Designing a minibinder against a Nitrosomonadales TPR protein

The target is a TPR_REGION domain-containing protein from Nitrosomonadales.

Target sequence: MDSEQFYVSAWFAQGVAFDNVEQYADAVEAYRRALRIKPDYIDAWYNLGVCYSNLKKYGLAVLSYEEAVRLDPDRASAWFNLGVAYYYLDKRDKVREIYQVLRKLDLAMAEEFSKAVFTEFRINPSAHFSSPPDI

Starting binder sequence: MNTDQIKQFLINFYEDFLKVQKEHPETGDILLDILEFIKKLVEKVRDGSKSKDKRRKAREVIALIDELISKVKAVMAQ

This is the structural model for those sequences.
């Protein structure tokens, strides 16, 4: 085992740490360094998207979440956040497509998504773009 | 990541350190710094949570981190 896996873990952990103290720009840099070494790191793509969403850089969030769902199409949380990012970009056709994907993956999450994107009341984006919900 | 995923990540991180620490001696200090910082974050979750289940899960993660810190220091002392 070469040292690359250790440094991937180190960069990812630093990204999580910065994310948790809301230093999103520093978190972005850390996640990008992890991804340079391991481009198929699903959690790093997902967390990178969350950081970009919190920075209101929704175009970059879409690119990050799209990589996460490409690598793991069953990750409903990544589809959810991708759809919310498309909602802020006014990509209504994409939002509808993602709603149908979520209905197949997780009906409760699809219902929550529908409330966030199809009503006149916006749900706080920070509540949906938080880093992993268990930390 | 849920609690089990966090624990498995930390164990794998330590195992990766073991594989490379002789050729990359700086990895011990890097791992200690990160473990200490993660511990502080989890302690904030423990202290701020009203959920008994979340507090118990946080304590489990903290116990693992303390164990790993001790092991890293022992390896570095060799």
């Amino acid at each position: 085992m070469d040292s690359e896996q250790f440094y991937v873990s180190a960069w990812f952990a630093q990204g999580v740490a910065f994310d948790n103290v809301e230093q999103y720009a520093d978190a972005v840099e850390a996640y990008r360094r992890a991804l340079r070494i391991k481009p198929d790191y699903i959690d790093a793509w997902y967390n990178l998207g969350v950081c970009y969403s919190n920075l209101k850089k929704y175009g970059l969030a879409v690119l990050s979440y799209e990589e996460a769902v490409r690598l793991d199409p069953d990750r409903a949380s990544a589809w959810f956040n991708l759809g919310v990012a498309y909602y802020y970009l006014d990509k209504r056709d994409k939002v509808r497509e993602i709603y149908q994907v979520l209905r197949k993956l997780d009906l409760a999450m699809a219902e929550e998504f529908s409330k966030a994107v199809f009503t006149e009341f916006r749900i706080n984006p920070s509540a949906h773009f938080s880093s992993p919900p268990d930390i | 990541m849920n609690t089990d995923q966090i624990k498995q990540f930390l164990i794998n991180f330590y195992e990766d350190f073991l594989k490379v620490q002789k050729e990359h001696p700086e990895t011990g200090d890097i791992l200690l710094d990160i473990l200490e910082f993660i511990k502080k974050l989890v302690e904030k979750v423990r202290d701020g949570s009203k959920s008994k289940d979340k507090r118990r899960k946080a304590r489990e993660v903290i116990a693992l981190i303390d164990e790993l810190i001790s092991k890293v220091k022992a390896v570095m002392a060799q």

Every structure and binding effect described here is a computed prediction, not a measurement.

1. How does D16P/H24N in the binder affect the predicted favourability of binding? Result: It falls sharply against the starting design, our first reference. In that design, binder D16 in helix 1 rests against target Q5 and F6, while binder H24, in the following loop, meets target S3. The variant cannot be placed reliably on the target. Proline lacks a backbone amide hydrogen and may disrupt helix 1, but its effect cannot be separated from that of H24N.

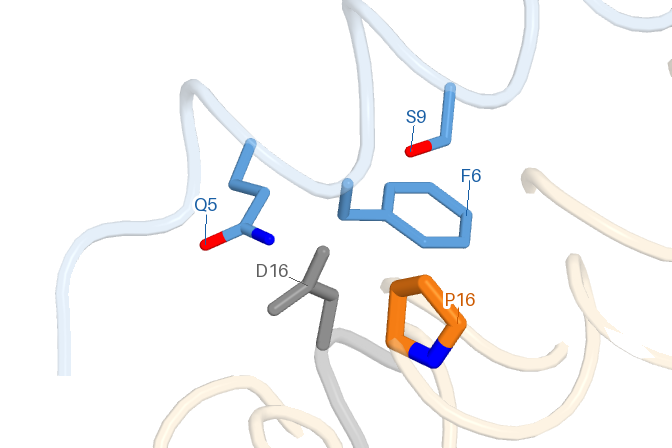
D16P near target Q5, F6 and S9, with the old side chain in gray, the new one in orange and target residues in blue. Only one of the repeated predictions is pictured each time, with dashes for its possible hydrogen bonds; the text counts only contacts that most of the models share.

2. What is the predicted binding consequence of F17V? Result: Greatly reduced binding. Binder F17, in helix 1, lies against target F6, pairing two aromatic side chains. With valine there, no dependable bound arrangement emerges. Valine is still hydrophobic, so the likely problem is that it is too short to cover the target's ring as phenylalanine does.

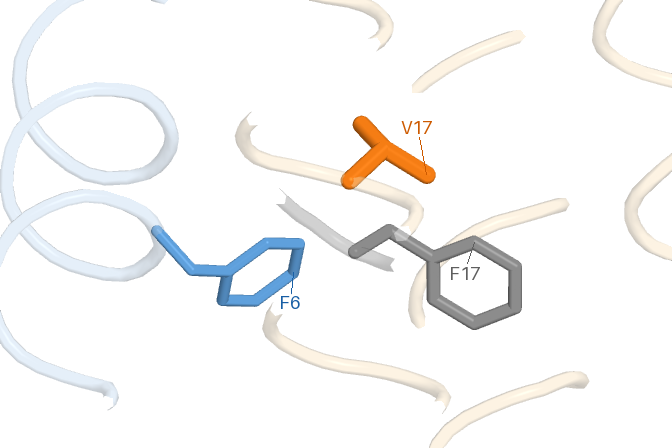
F17V beside target F6, with the variant laid onto the earlier design's pose.

3. True or false: with V20L, is the binder predicted to bind less well than the reference? Result: True, and by a wide margin. Binder V20, in helix 1, fits against target S3 and F6, whereas the leucine variant has no clear position on the target. Leucine adds just one carbon but branches farther from the backbone, which suggests that this spot prefers a compact shape. The starting design remains the reference.

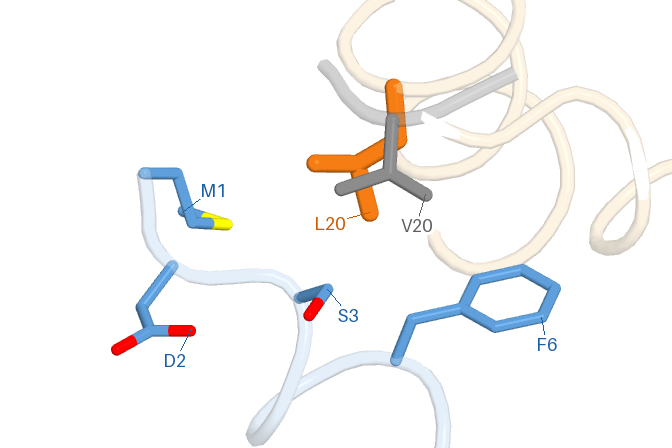
V20L with target M1, D2, S3 and F6.

4. What does V42F do to the computed favourability of binding? Result: It rises greatly. Binder V42, in helix 2, has no consistent contact with the target, but phenylalanine reaches target A17, N20 and V21. The ring plausibly buries nonpolar surface on the alanine and valine that the shorter side chain leaves exposed. The binder also shifts as a whole. Its I6 meets target V16 and A17, and its N2 backbone forms a hydrogen bond to target N20. In exchange, binder F9 leaves target S9, and binder D16 leaves target Q5 and F6. V42F is carried forward in the new reference.

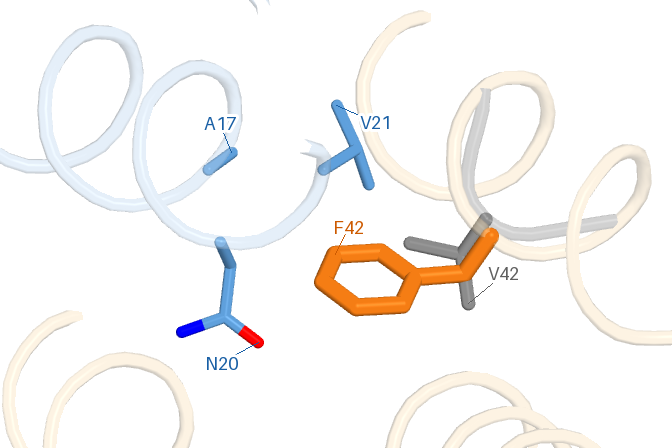
V42F with target A17, N20 and V21, with the earlier binder laid onto the variant's pose.

5. How would you summarise the predicted effect of I6L/F13L? Result: Enhanced binding. Both positions lie in helix 1 and keep their partners: target V16 and A17 for binder position 6, and target F6, S9 and A10 for position 13. Elsewhere, binder D16 regains target F6, and the binder N2 backbone loses its hydrogen bond to target N20. Leucine suits helices and may fit these surfaces more comfortably, but the contacts do not settle the cause, and neither substitution can be credited alone. Both join the reference.

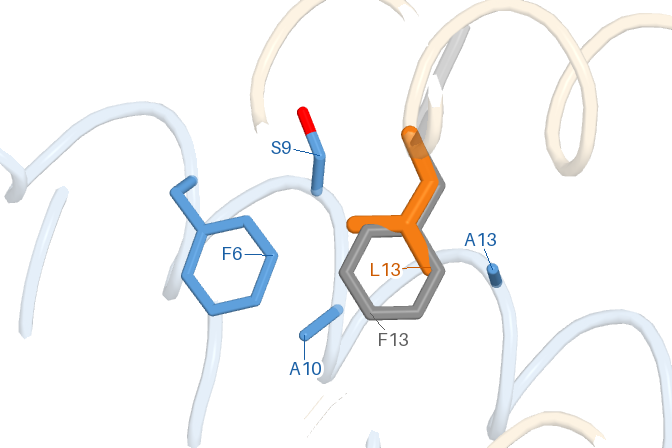
F13L among target F6, S9, A10 and A13.

6. True or false: does L41V leave the binder with weaker predicted binding than the reference? Result: True, it is expected to bind less well. Binder L41, in helix 2, sits against target A17 and F18. Valine gives these up and touches target V21 instead, while binder I34 picks up target A10. The shorter side chain probably covers this hydrophobic patch less effectively, and the new contacts do not appear to compensate. L41 stays.

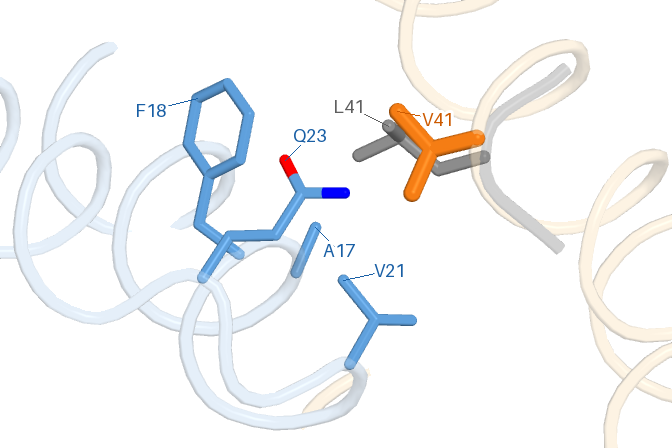
L41V near target A17, F18, V21 and Q23.

7. How is the modelled favourability of binding affected by E60K? Result: It is essentially unaffected. Binder position 60 lies in helix 3, and neither glutamate nor lysine makes a lasting contact with the target. Reversing a charge is a large chemical change, but here it seems too remote from the interface to matter. The reference is unchanged.

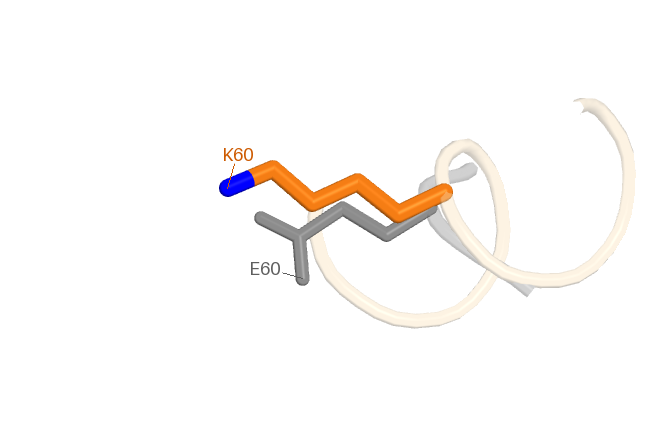
E60K, with no target residue close enough to be drawn.

8. What does F9M mean for predicted binding? Result: Roughly unaltered binding. In the reference, binder F9 in helix 1 leans on target F12. Methionine keeps that contact and adds target A13, and the hydrogen bond from the binder N2 backbone to target N20 returns. A flexible hydrophobic chain apparently serves as well as a ring here, though the added contacts bring no clear advantage. The substitution is not kept.

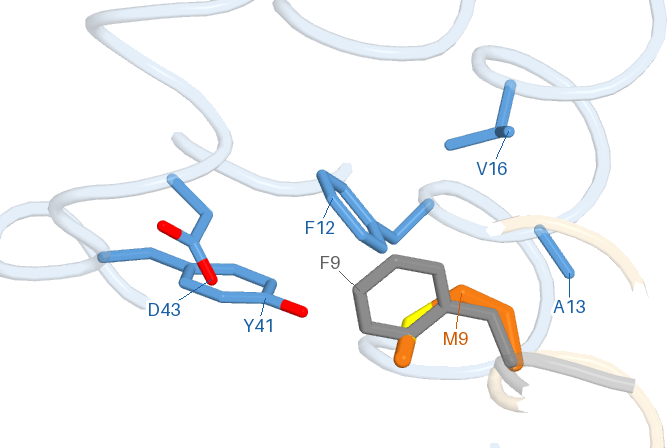
F9M with target F12, A13, V16, Y41 and D43.

9. True or false: with K7M/F37P, is the binder expected to hold the target less well than the reference does? Result: False, predicted binding is about the same. Binder position 7, in helix 1, has no stable target contact with either side chain. In helix 2, binder F37 touches target F18, and proline gives up that contact. Binder I34 and I38 also lose target Q14. On the other hand, binder I34 gains target W11, binder L41 gains target V21, and the binder N2 backbone hydrogen-bonds to target N20. These gains may offset the losses, although such tolerance of a helical proline is surprising. Neither substitution is retained.

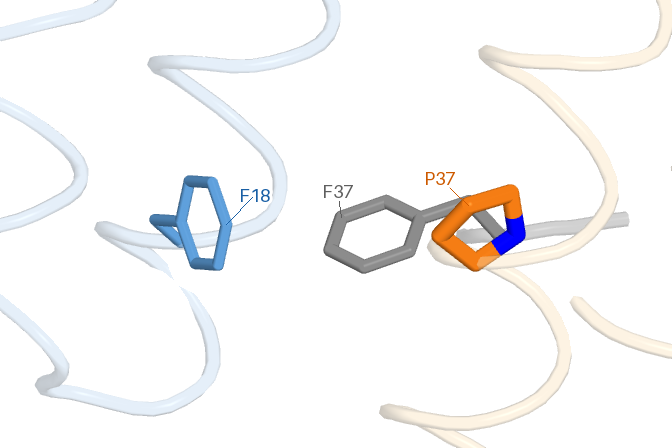
F37P beside target F18.

10. How does the predicted favourability of binding respond to F9A? Result: It goes up. Alanine in helix 1 keeps the contact that binder F9 makes with target F12 and adds target A13. Binder Q5 now lies against target V16 and forms a hydrogen bond with target N47, while binder D16 loses target F6. Methionine also reaches target A13 without a benefit, so that contact alone is an unlikely explanation. More plausibly, a small side chain lets the helix settle in a way that brings binder Q5 into play. F9A becomes part of the reference.

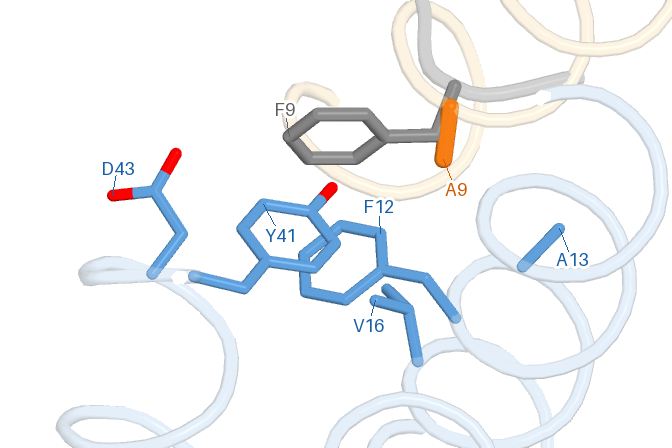
F9A with target F12, A13, V16, Y41 and D43.

11. What is the computed binding consequence of T3V? Result: Little or no change. Binder position 3, early in helix 1, only grazes target N20, whether it holds threonine or valine. The binder N2 backbone regains its hydrogen bond to that same residue, again with no evident benefit. Exchanging a hydroxyl for a methyl group probably matters little at the rim of the interface. T3 stays.

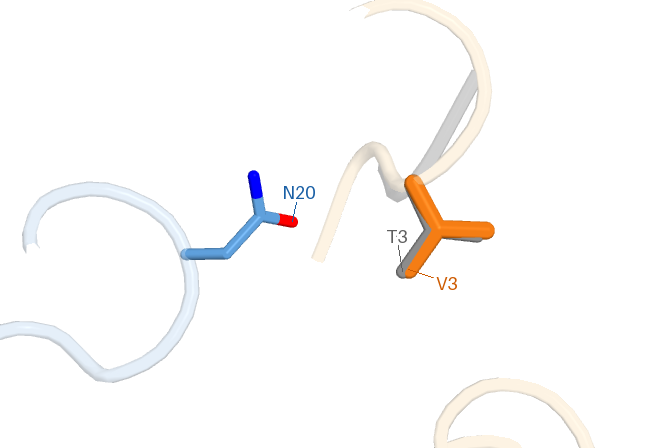
T3V next to target N20.

12. True or false: does F17Y weaken predicted binding relative to the reference? Result: False, the two are about level. Tyrosine in helix 1 rests against target F6 just as binder F17 does. It preserves the aromatic ring that valine removes in variant 2, and its hydroxyl gains no hydrogen bond to the target, so the ring seems to be the useful part. The reference keeps F17.

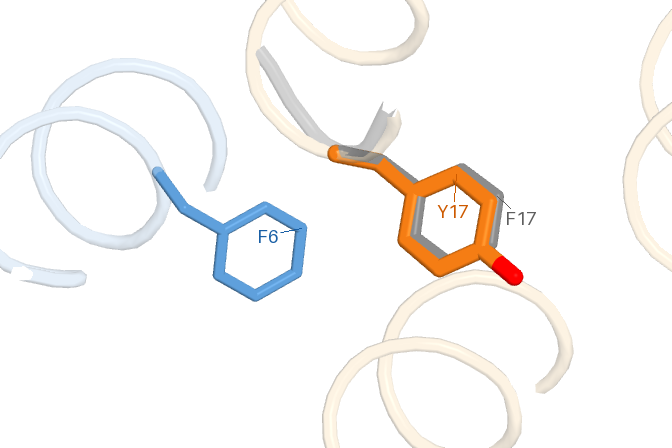
F17Y beside target F6.

13. What happens to the computed favourability of binding with A9F/F17V? Result: It drops steeply. Both substitutions are in helix 1. Phenylalanine at binder position 9 keeps target F12 but trades target A13 for V16, while valine at binder position 17 still touches target F6. Binder Q5 loses its contact with target V16 and its hydrogen bond to target N47, and binder E23 loses its hydrogen bond to the backbone of target M1. Both substitutions probably contribute, since one undoes the gain in variant 10 and the other is damaging alone in variant 2. Neither is kept.

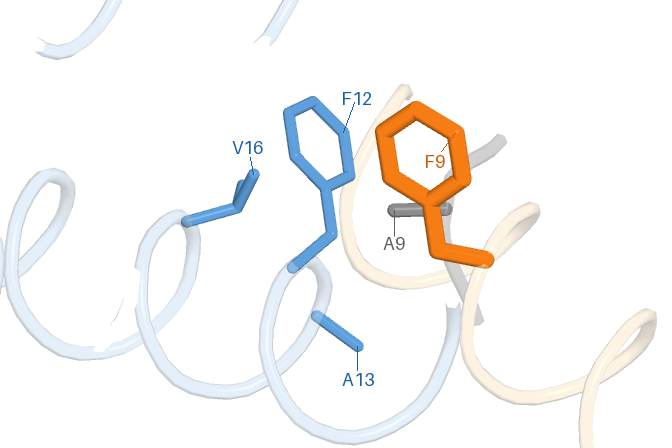
A9F with target F12, A13 and V16.

14. How would you sum up the modelled effect of L10P/V20L? Result: Reduced binding. In helix 1, binder position 10 only brushes target A13 before and after. Leucine at position 20 keeps valine's contacts with target M1 and F6 and adds target S3, but binder E23 and H24 lose their hydrogen bonds to the target M1 backbone. Elsewhere, binder L6 swaps target A17 for N20, and binder D16 and I34 gain target F6 and A10, respectively. Leucine may displace the target's N-terminus, and proline may distort the helix, but this pair cannot distinguish the two effects. The reference stands.

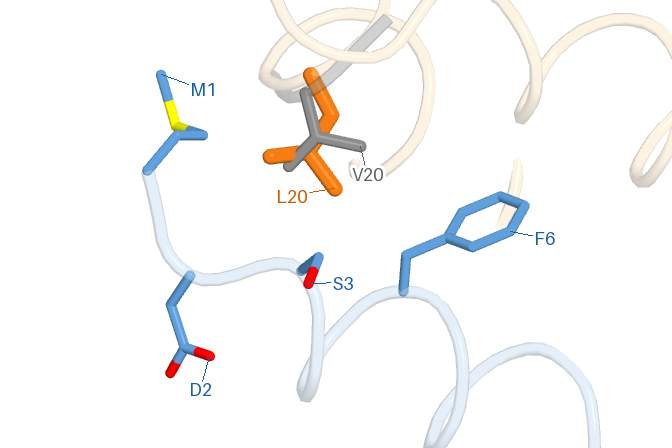
V20L near target M1, D2, S3 and F6.

15. True or false: with I38W, does predicted binding fall short of the reference? Result: True, it is weaker in the model. Binder I38, in helix 2, lies against target Q14 and A17. Tryptophan keeps the same partners, and the binder N2 backbone gains its hydrogen bond to target N20, so the contacts do not explain the decline. One possibility is that the bulky indole fits poorly against the target helix. I38 stays.

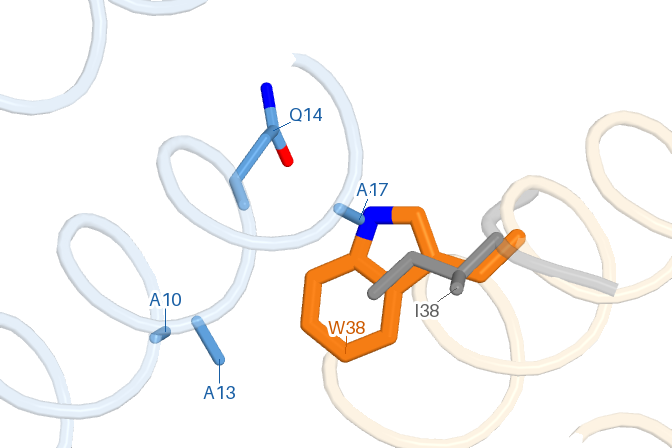
I38W with target A10, A13, Q14 and A17.

16. How does L41I affect the expected favourability of binding? Result: It stays about the same. In the current reference, binder L41 in helix 2 contacts target F18. Isoleucine holds on to it and adds target V21, while binder D16 regains target F6. Valine, in variant 6, also reaches target V21 but loses F18. Since isoleucine and valine both branch next to the backbone, side-chain size probably matters more here than branching. The substitution is not carried forward.

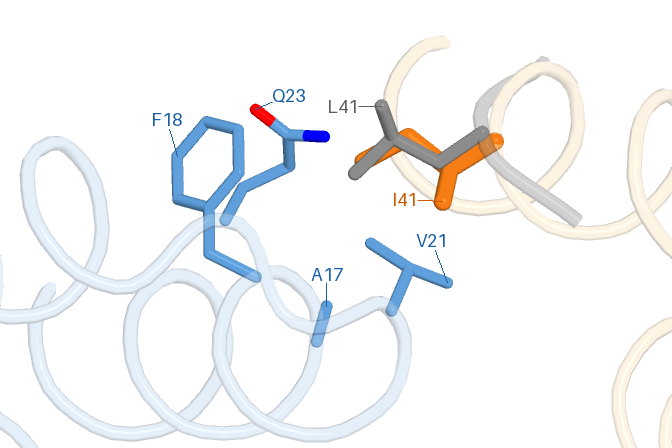
L41I near target A17, F18, V21 and Q23.

17. What is the predicted consequence of F17W for binding? Result: Essentially unaltered binding. Tryptophan in helix 1 meets target F6 as binder F17 does, and binder D16 gains a packing contact with target S9. Phenylalanine, tyrosine and tryptophan fare alike while valine does poorly, which suggests that the site needs a broad side chain but gains nothing from more bulk than phenylalanine offers. The reference is unchanged.

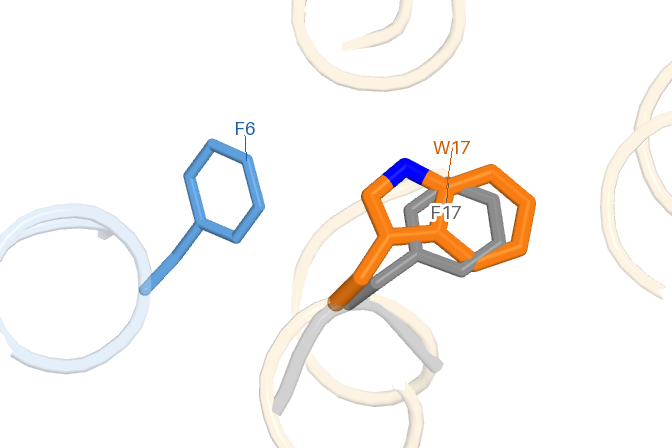
F17W beside target F6.

The best design overall is variant 10, which carries I6L/F9A/F13L/V42F. It is predicted to bind far better than the starting design, and its interface is modelled with confidence.

Final binder sequence: MNTDQLKQALINLYEDFLKVQKEHPETGDILLDILEFIKKLFEKVRDGSKSKDKRRKAREVIALIDELISKVKAVMAQ

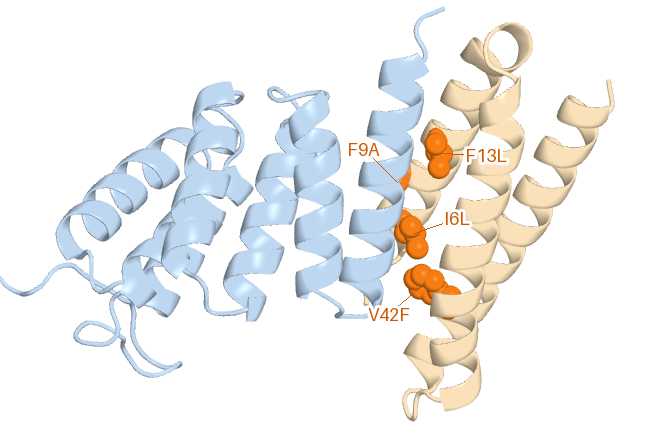
The whole final complex, with the target in pale blue, the binder in pale orange and the side chains that differ from the start as orange spheres.

So what does this target want from a binder? The predictions favour a mostly hydrophobic face built from helices 1 and 2. At one end, binder L13, F17, V20, T27, I30 and L31 surround target F6, with an aromatic ring preferred at position 17 and compact valine at 20. At the other, binder L6, I38, L41 and F42 cover the patch formed by target V16, A17, F18 and V21. Phenylalanine at 42 gives the largest predicted gain, position 41 accepts leucine or isoleucine, and the leucines at 6 and 13 are favoured as a pair.

Between these patches, binder position 9 does best with alanine facing target F12 and A13. Polar side chains complete the modelled interface: binder Q5 hydrogen-bonds to target N47, binder D16 to target S9, and binder E23 and H24 to the backbone of target M1.

The predictions argue against valine at binder position 17 or 41, leucine at 20, tryptophan at 38 and a large side chain at 9. Proline in helix 1 also warrants caution, although it appears only alongside other substitutions. The changes tried at binder positions 3 and 60, and at 7 and 37 together, make little difference. Overall, the predictions favour matching side-chain size to each site, since extra contacts alone often bring no gain.